The target was the addiction module antidote protein from Pseudomonas.

Target sequence: MENEGNVDVAYLIECAERATTGRQRSAIYAALAEAGGDAAQEYLGELARYEKSDTKKAKLIKLIEKASRV

Starting minibinder sequence: SRKLRRILALIDQVEREAEKMSDPDARGAIALAASLGRERLKEPGSRSDEGMRRIAIFLIALVKSFDTSPAMRQLTSQLREVLSQ

The predicted pose of the binder on its target:
Amino acid sequence: MENEGNVDVAYLIECAERATTGRQRSAIYAALAEAGGDAAQEYLGELARYEKSDTKKAKLIKLIEKASRV
Amino acid sequence: SRKLRRILALIDQVEREAEKMSDPDARGAIALAASLGRERLKEPGSRSDEGMRRIAIFLIALVKSFDTSPAMRQLTSQLREVLSQ
Repeated sequence: MENEGNVDVAYLIECAERATTGRQRSAIYAALAEAGGDAAQEYLGELARYEKSDTKKAKLIKLIEKASRV
Repeated sequence: SRKLRRILALIDQVEREAEKMSDPDARGAIALAASLGRERLKEPGSRSDEGMRRIAIFLIALVKSFDTSPAMRQLTSQLREVLSQ
């Protein structure tokens, strides 16, 4: 894939993919939003795009907004 | 760099404090994130000031999502202080 500038993207995704419970995932997604940046926005956006639950999708959209302001 | 070394030392301590936690969700998520962040920051030429900040802020935010010890809260406060330098 393309660039070295995405090392923190690989780190964030690995943390999220190793989550084994919903509670861990919720905490990780909130932490992604606090850290912000294009990588966090892109990852949360992919999750929201495929999320079937309206409630969970709305929460993800709020986190994307938060990540964009960082 | 001295800032990088300080951040790495704090991340190591966060991992060790997380391993003492009884909450398995907190223990697993925080210890894993600390371990992976430490390894990412050790790569030569791969970490910028922005990368250090982003990993540290992520770890601080993750810890705050759980009930944690006073020792853990002090560690995250020290991480935040180093980022302001």

Every structure and outcome described here reflects a computed picture of the interface, and none was measured in a laboratory.

The first mutant carried A33→F and R40→Y, both in the binder's helix 2, and predicted binding was greatly reduced. In the starting design, A33 made a backbone hydrogen bond to target Y11, while R40 lay against target V7 and Y11. The mutant could not be placed reliably on the target, so there were no new contacts to show which ring was responsible. The starting design remained the running best.

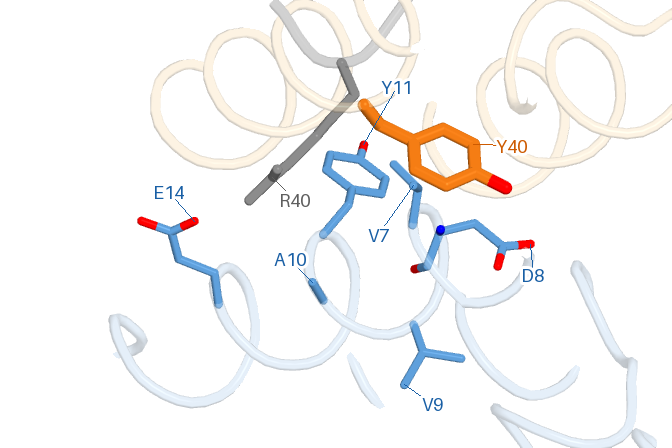
R40→Y is overlaid on the starting pose near target V7, A10, Y11 and E14, with the old side chain gray, the new one orange and target residues blue. Only one of the repeated predictions is pictured each time, with dashes for its possible hydrogen bonds; the discussion ignores those that don't recur across predictions.

Pairing R40→Y with G51→V in helix 3 was expected to enhance affinity. Y40 kept the arginine's contacts with target V7 and Y11, reached A10 and hydrogen-bonded to E14. V51 rested against target V7 and D8, where glycine had made no lasting contact. Both mutations added nonpolar packing, so neither could take sole credit, though the result cast suspicion on A33→F in the previous mutant. This design became the running best.

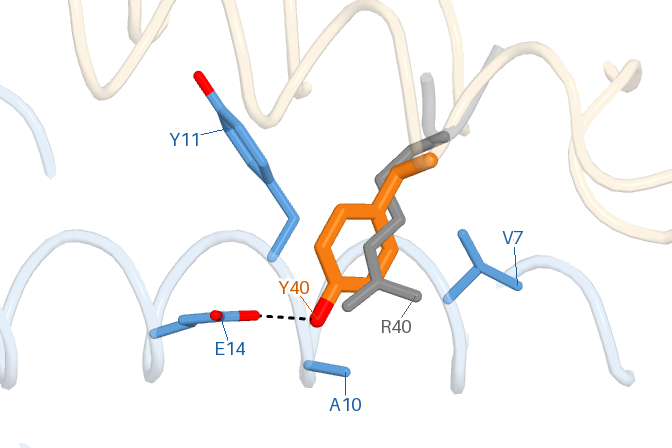
R40→Y is shown with target V7, A10, Y11 and E14.

On that background, A33→F and E39→K in helix 2, with V63→A in helix 3, came out far behind in the prediction. F33 kept the backbone hydrogen bond to target Y11 and added contacts with C15 and I28, but binder D25 lost its hydrogen bond to target T21 and its packing against R23 and Q24. K39 only grazed target E14, and position 63 stayed off the interface. The bulky ring may have gained its contacts by displacing the start of helix 2.

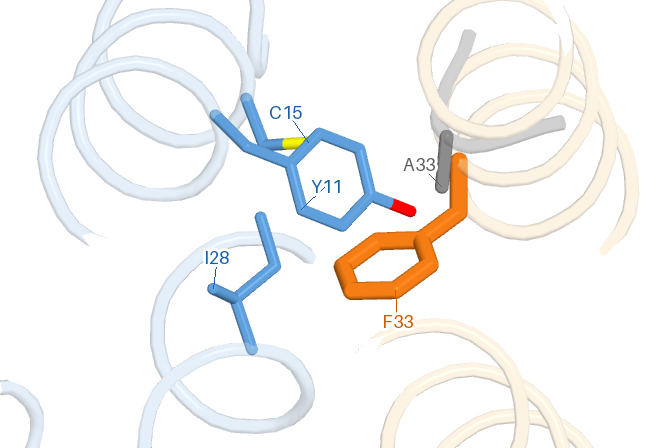
A33→F appears beside target Y11, C15 and I28.

The loop mutation S48→E, together with E50→R and L62→F in helix 3, was computed to be strongly unfavorable. Position 48 had no stable partner in either form, and replacing E50 removed a negative charge near target D8. F62 met target A27 and I28, just as leucine had. However, binder D23 lost its salt bridge to target R23, and D25 lost contacts with target T21 and R23, suggesting that the larger ring unsettled this end of the interface.

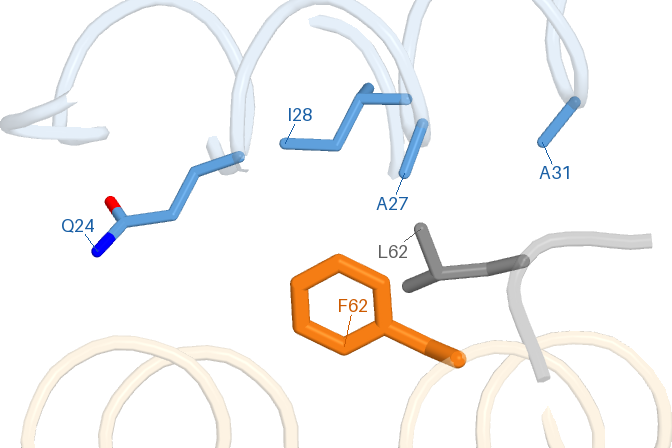
L62→F is drawn with target Q24, A27, I28 and A31.

A29→S and L36→V, both in helix 2, were predicted to weaken binding sharply. Serine preserved alanine's contact with target Q24. Leucine had spanned target Y11, E14 and C15, whereas the shorter valine missed C15. Binder D25 also lost its backbone hydrogen bond to target Q24, and R54 its contact with target L12. Reduced reach may have mattered, and both new residues generally favor helices less than those they replaced.

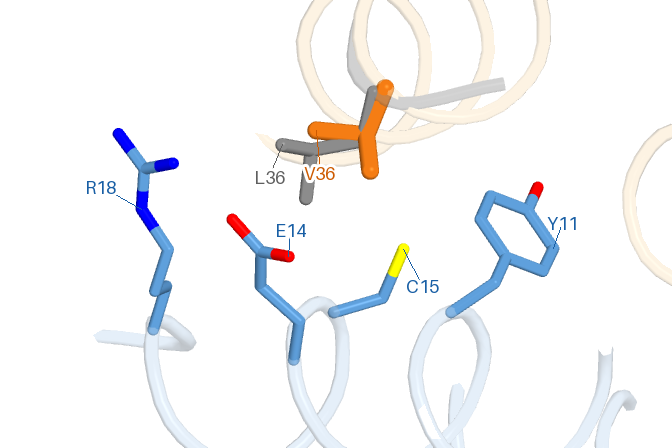
L36→V is shown among target Y11, E14, C15 and R18.

With G28→L in helix 2 and R54→I in helix 3, predicted binding was reduced. Position 28 only skimmed the target either way. R54 had formed a salt bridge with target D8, hydrogen-bonded to the backbone of A35 and G36, and lain against D8, L12 and A35. Isoleucine retained only the packing with D8 and L12. The likely cost was arginine's charged tip, whose polar interactions a hydrocarbon could not reproduce.

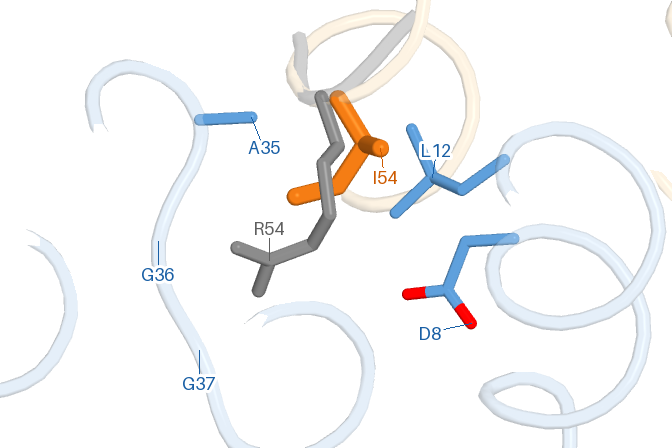
R54→I appears with target D8, L12, A35 and G36.

The helix 3 pair I55→T and A61→M was expected to reduce affinity substantially. T55 still touched target Y11, and M61 still touched target A31 and E34, but binder R54 no longer rested on target D8 and L12, and binder S46 left target V7. Threonine offered the aromatic ring less nonpolar surface, while methionine may have been too long for a place where the helices approached closely.

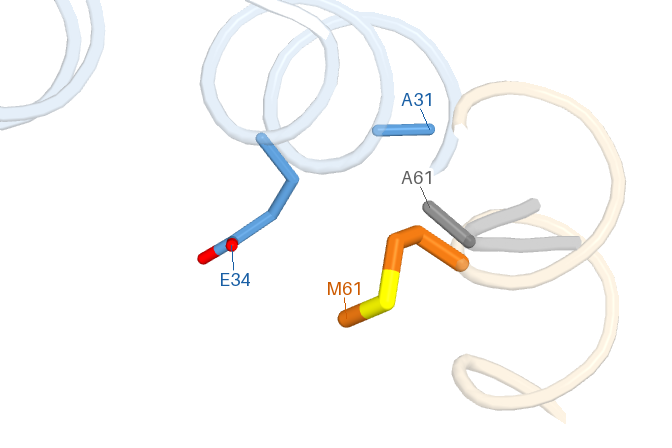
A61→M is drawn beside target A31 and E34.

A mutant combining G45→Y in the loop with I55→L came out behind in the prediction. Position 45 traded a glancing contact with target V7 for one with E4, and leucine lay against target Y11 as isoleucine had. Binder I57 gained contact with target E34, while R54 lost target L12. These small exchanges did not clearly explain the result.

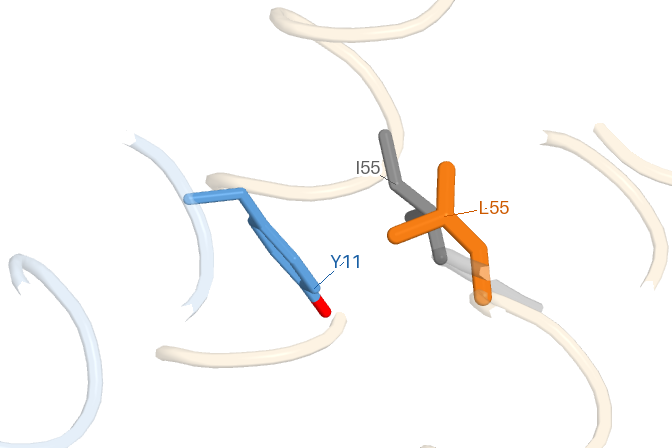
I55→L is shown next to target Y11.

L32→R in helix 2 and F58→Y in helix 3 were computed to be highly unfavorable, and no dependable bound arrangement emerged. Binder L32 had leaned on target R18, so arginine there could have brought like charges together. F58 had occupied a hydrophobic patch formed by the target's Y11, L12, C15, I28, A31 and L32, where an added hydroxyl might have been buried without a partner. Either mutation could have been enough.

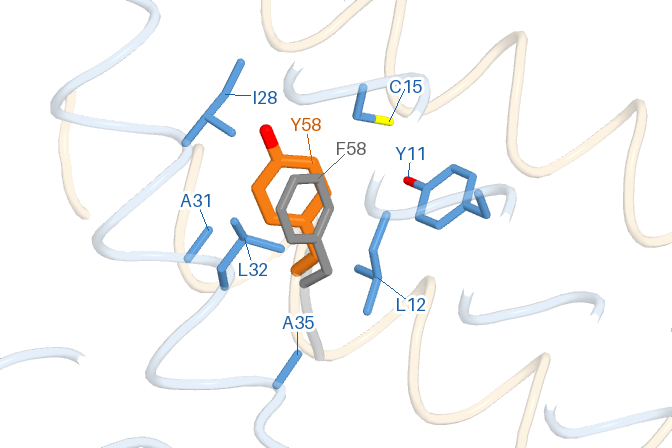
F58→Y is superimposed on the earlier pose amid target Y11, L12, C15, I28, A31 and L32.

Predicted binding fell steeply with D23→Y, in the loop before helix 2, and I57→L in helix 3. Aspartate had formed a salt bridge with target R23, which tyrosine merely brushed. Position 57 was marginal before and after, near target A35, and binder R54 lost contact with target L12. Removal of the charge pair was the most evident explanation, although it was not tested alone.

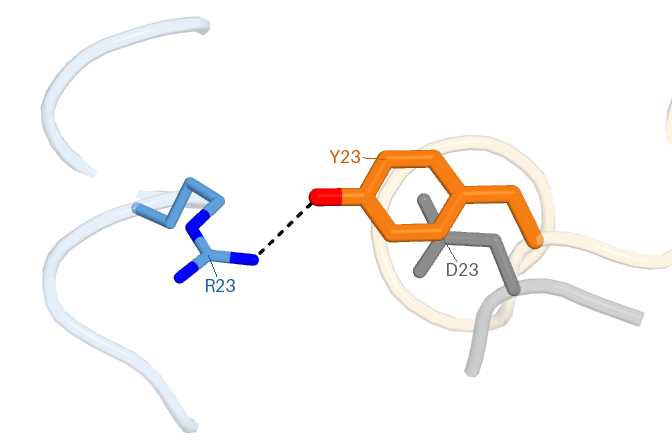
D23→Y appears alongside target R23.

Y40→W with A61→L was predicted to weaken binding greatly. Tryptophan maintained the hydrogen bond to target E14 and contact with A10 and Y11, but missed V7. L61 touched target A31 without alanine's contact to E34. Although binder L32 gained target C15, S46 lost target V7, R54 lost its hydrogen bond to target G36, and F58 lost the target's L32. Such scattered changes suggested that the extra bulk had shifted the binder's seating.

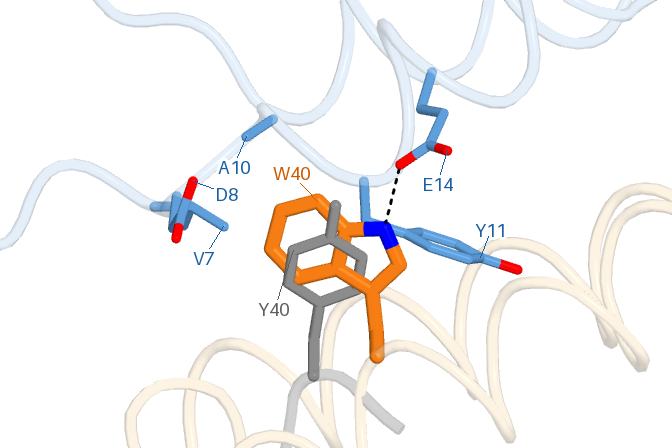
Y40→W is drawn with target V7, A10, Y11 and E14.

Next came G37→I in helix 2 with V51→Y and A61→M, a combination that finished far behind in the prediction. I37 reached target L12, Y51 exchanged target V7 for E4 while keeping D8, and M61 retained alanine's partners. Despite some packing gained elsewhere, binder A33 lost its backbone hydrogen bond to target Y11, and Y40 lost both target A10 and the hydrogen bond to E14. The larger side chains plausibly pushed helix 2 out of position.

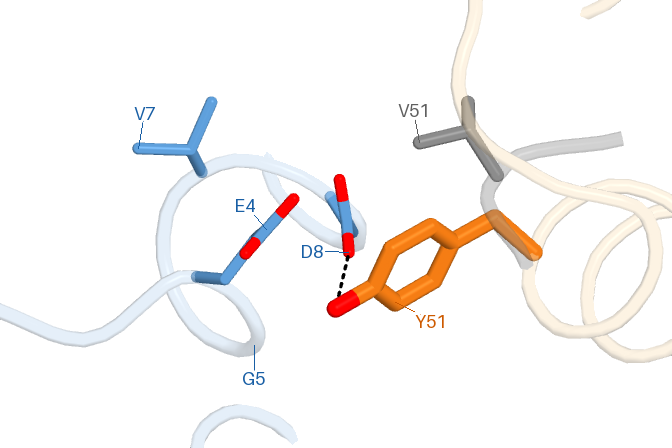
V51→Y is shown near target E4, V7 and D8.

S46→P in the loop and E50→D in helix 3 were computed to be favorable. Proline gave up serine's contact with target V7. E50 had held its negative charge close to target D8, whereas the shorter aspartate only grazed that residue, and binder I57 gained contact with target E34. Reduced repulsion or a stiffer loop could have helped, but the contacts did not settle the matter. Both mutations were carried forward in the new running best.

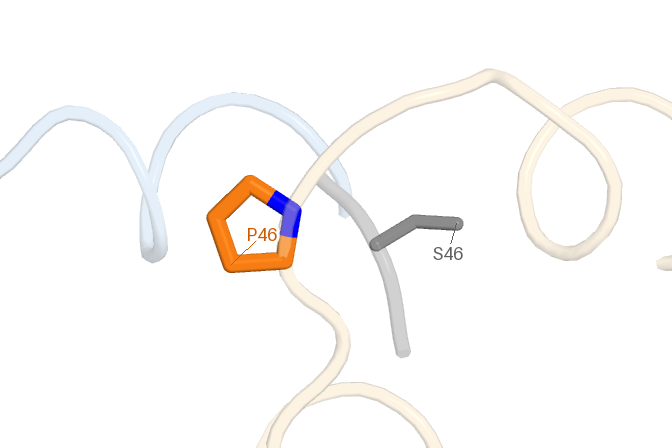
S46→P is shown with the old binder laid onto the new pose and no target residue close enough to draw.

Against this running best, L62→F with F66→Y, in the loop after helix 3, was expected to reduce affinity severely. L62 had fitted against target A27 and I28, and F66 against target R23 and A27. The mutant's placement was too uncertain to yield contacts. Since L62→F had now appeared in two large setbacks with different companions, crowding at position 62 was a reasonable suspicion.

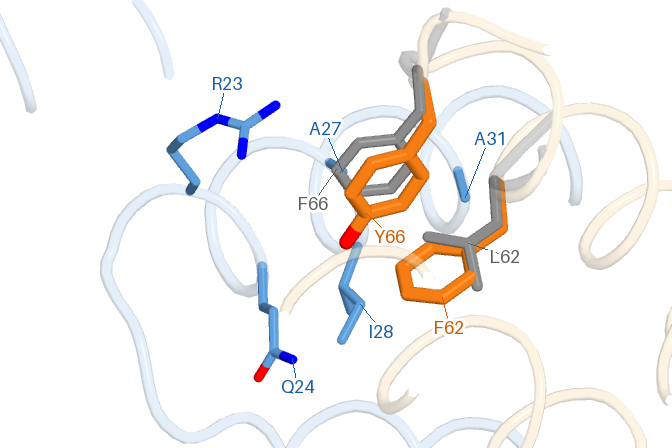
L62→F and F66→Y are overlaid on the earlier pose near target R23, A27 and I28.

For L32→W and F66→E, predicted binding was much reduced, again without a trustworthy model of the complex. Glutamate removed the ring that had covered target R23 and A27, and any attraction to that arginine apparently did not rescue the mutant. Tryptophan may also have been too large for leucine's place against target R18.

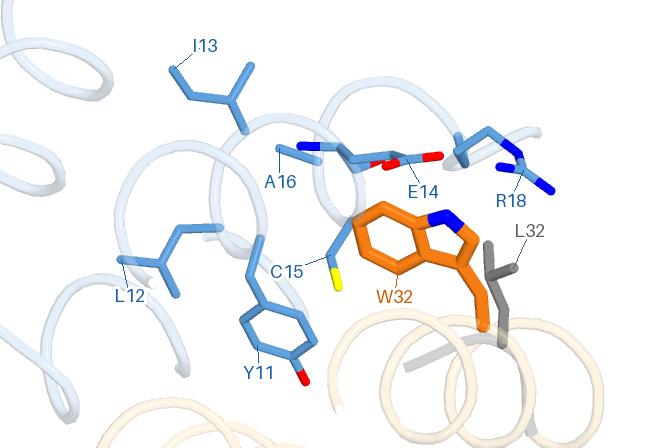
L32→W is superimposed on the earlier pose beside target E14, C15 and R18.

Together, Y40→D, the loop mutation R47→K and S65→T in helix 3 were predicted to weaken binding markedly. D40 kept only target V7, surrendering A10, Y11 and the hydrogen bond to E14. K47 lost arginine's faint contacts with target E4 and V7, while T65 stayed on target A27. Binder V51 and R54 also lost some packing. Exchanging a broad ring for a short acid near the target's acidic D8 and E14 probably contributed.

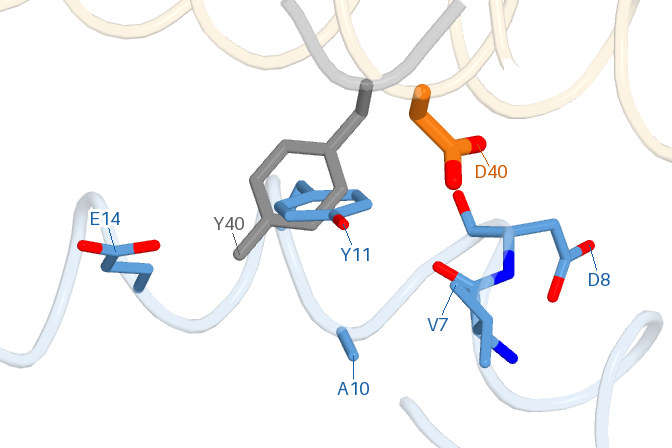
Y40→D appears among target V7, D8, A10, Y11 and E14.

The mutant bearing D23→Q and S48→K was computed to be unfavorable. Neutral glutamine lost the salt bridge to target R23, and neighboring binder D25 lost its own as well. K48, like serine, found no stable partner. Binder R47 gained a salt bridge to target D8, but L36 slipped off target C15. As with D23→Y, the result pointed to a preference for negative charge opposite target R23.

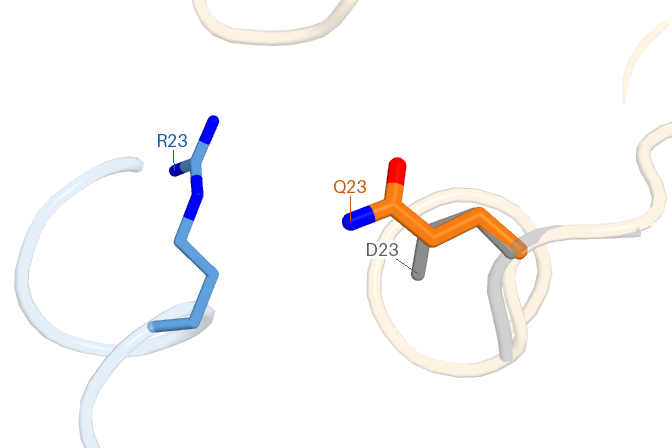
D23→Q is drawn next to target R23.

L32→Y, A33→V and A61→N jointly came out far behind in the prediction. The original residues had contacted target R18, Y11, and A31 and E34, respectively, but no reliable pose showed what their replacements did. All three side chains grew, and earlier mutants enlarging these positions had also fared poorly. Limited room was therefore a plausible cause, though no mutant isolated it.

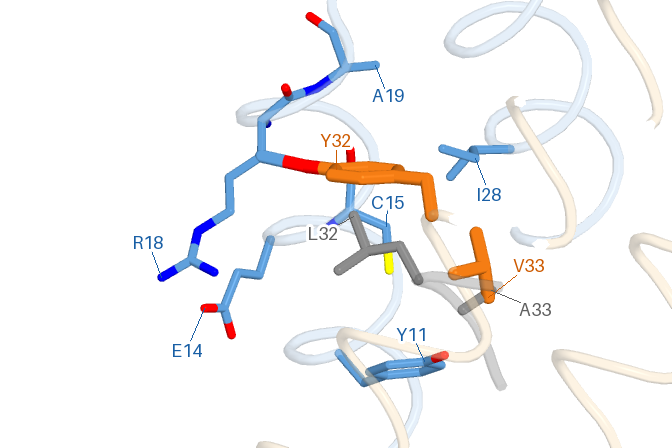
L32→Y and A33→V are shown with target Y11, C15, R18 and I28.

With E43→R in the loop after helix 2, A56→V in helix 3 and F66→Y, predicted binding was improved. R43 formed a salt bridge with target E2, where glutamate had made no lasting contact. Position 56 remained off the interface, and Y66 preserved phenylalanine's contacts with target R23 and A27. The new charge pair was the visible gain, but its effect could not be separated from the others. Tolerance of Y66 also strengthened the earlier case against L62→F. All three mutations were kept.

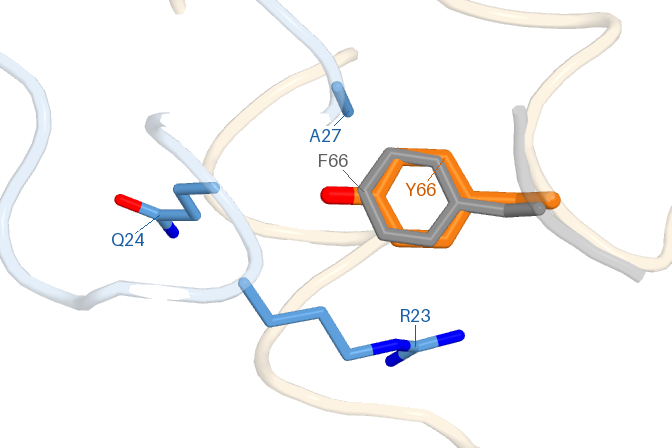
F66→Y appears beside target R23, Q24 and A27.

That mutant was the best design overall, carrying R40→Y, E43→R, S46→P, E50→D, G51→V, A56→V and F66→Y. Its predicted binding was far better than that of the starting design, and its interface was modelled with confidence.

Final sequence: SRKLRRILALIDQVEREAEKMSDPDARGAIALAASLGREYLKRPGPRSDDVMRRIVIFLIALVKSYDTSPAMRQLTSQLREVLSQ

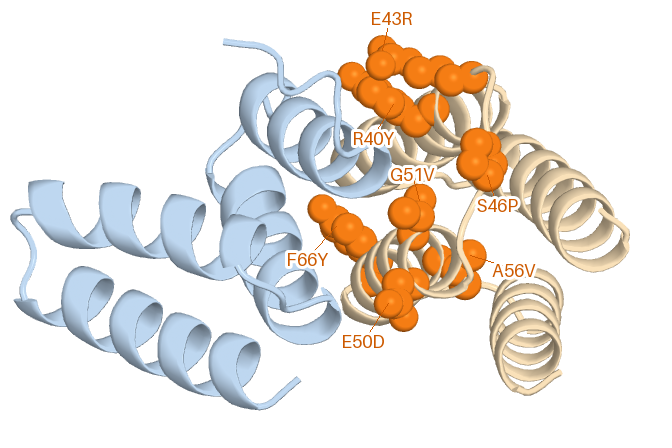
The whole final complex is shown with the target pale blue, the binder pale orange and the side chains that differ from the start as orange spheres.

The predictions favored a binder with a closely fitted hydrophobic center. Phenylalanine at 58 sat in the patch around target Y11, L12, C15 and I28, supported by isoleucine at 55 and leucines at 32, 36 and 62. Tyrosine at 40 combined packing against target V7, A10 and Y11 with a hydrogen bond to E14. Valine at 51 covered target V7 and D8, and an aromatic ring at 66 covered target R23 and A27.

Around that center, the favored designs matched the target's charges: aspartate at 23 faced target R23, arginine at 43 faced target E2, and arginine at 54 joined target D8 to the backbone of A35 and G36. Binder D25 added hydrogen bonds to target T21 and Q24.

Because the mutations came in groups, the warnings were inferences. The predictions argued against enlarging the binder's A33, A61, L32 or L62, shortening L36, making I55 or F58 more polar, placing acids at 40 or 66, and removing the charges at 23 or 54. They favored added contacts that left the existing hydrogen bonds and salt bridges in place.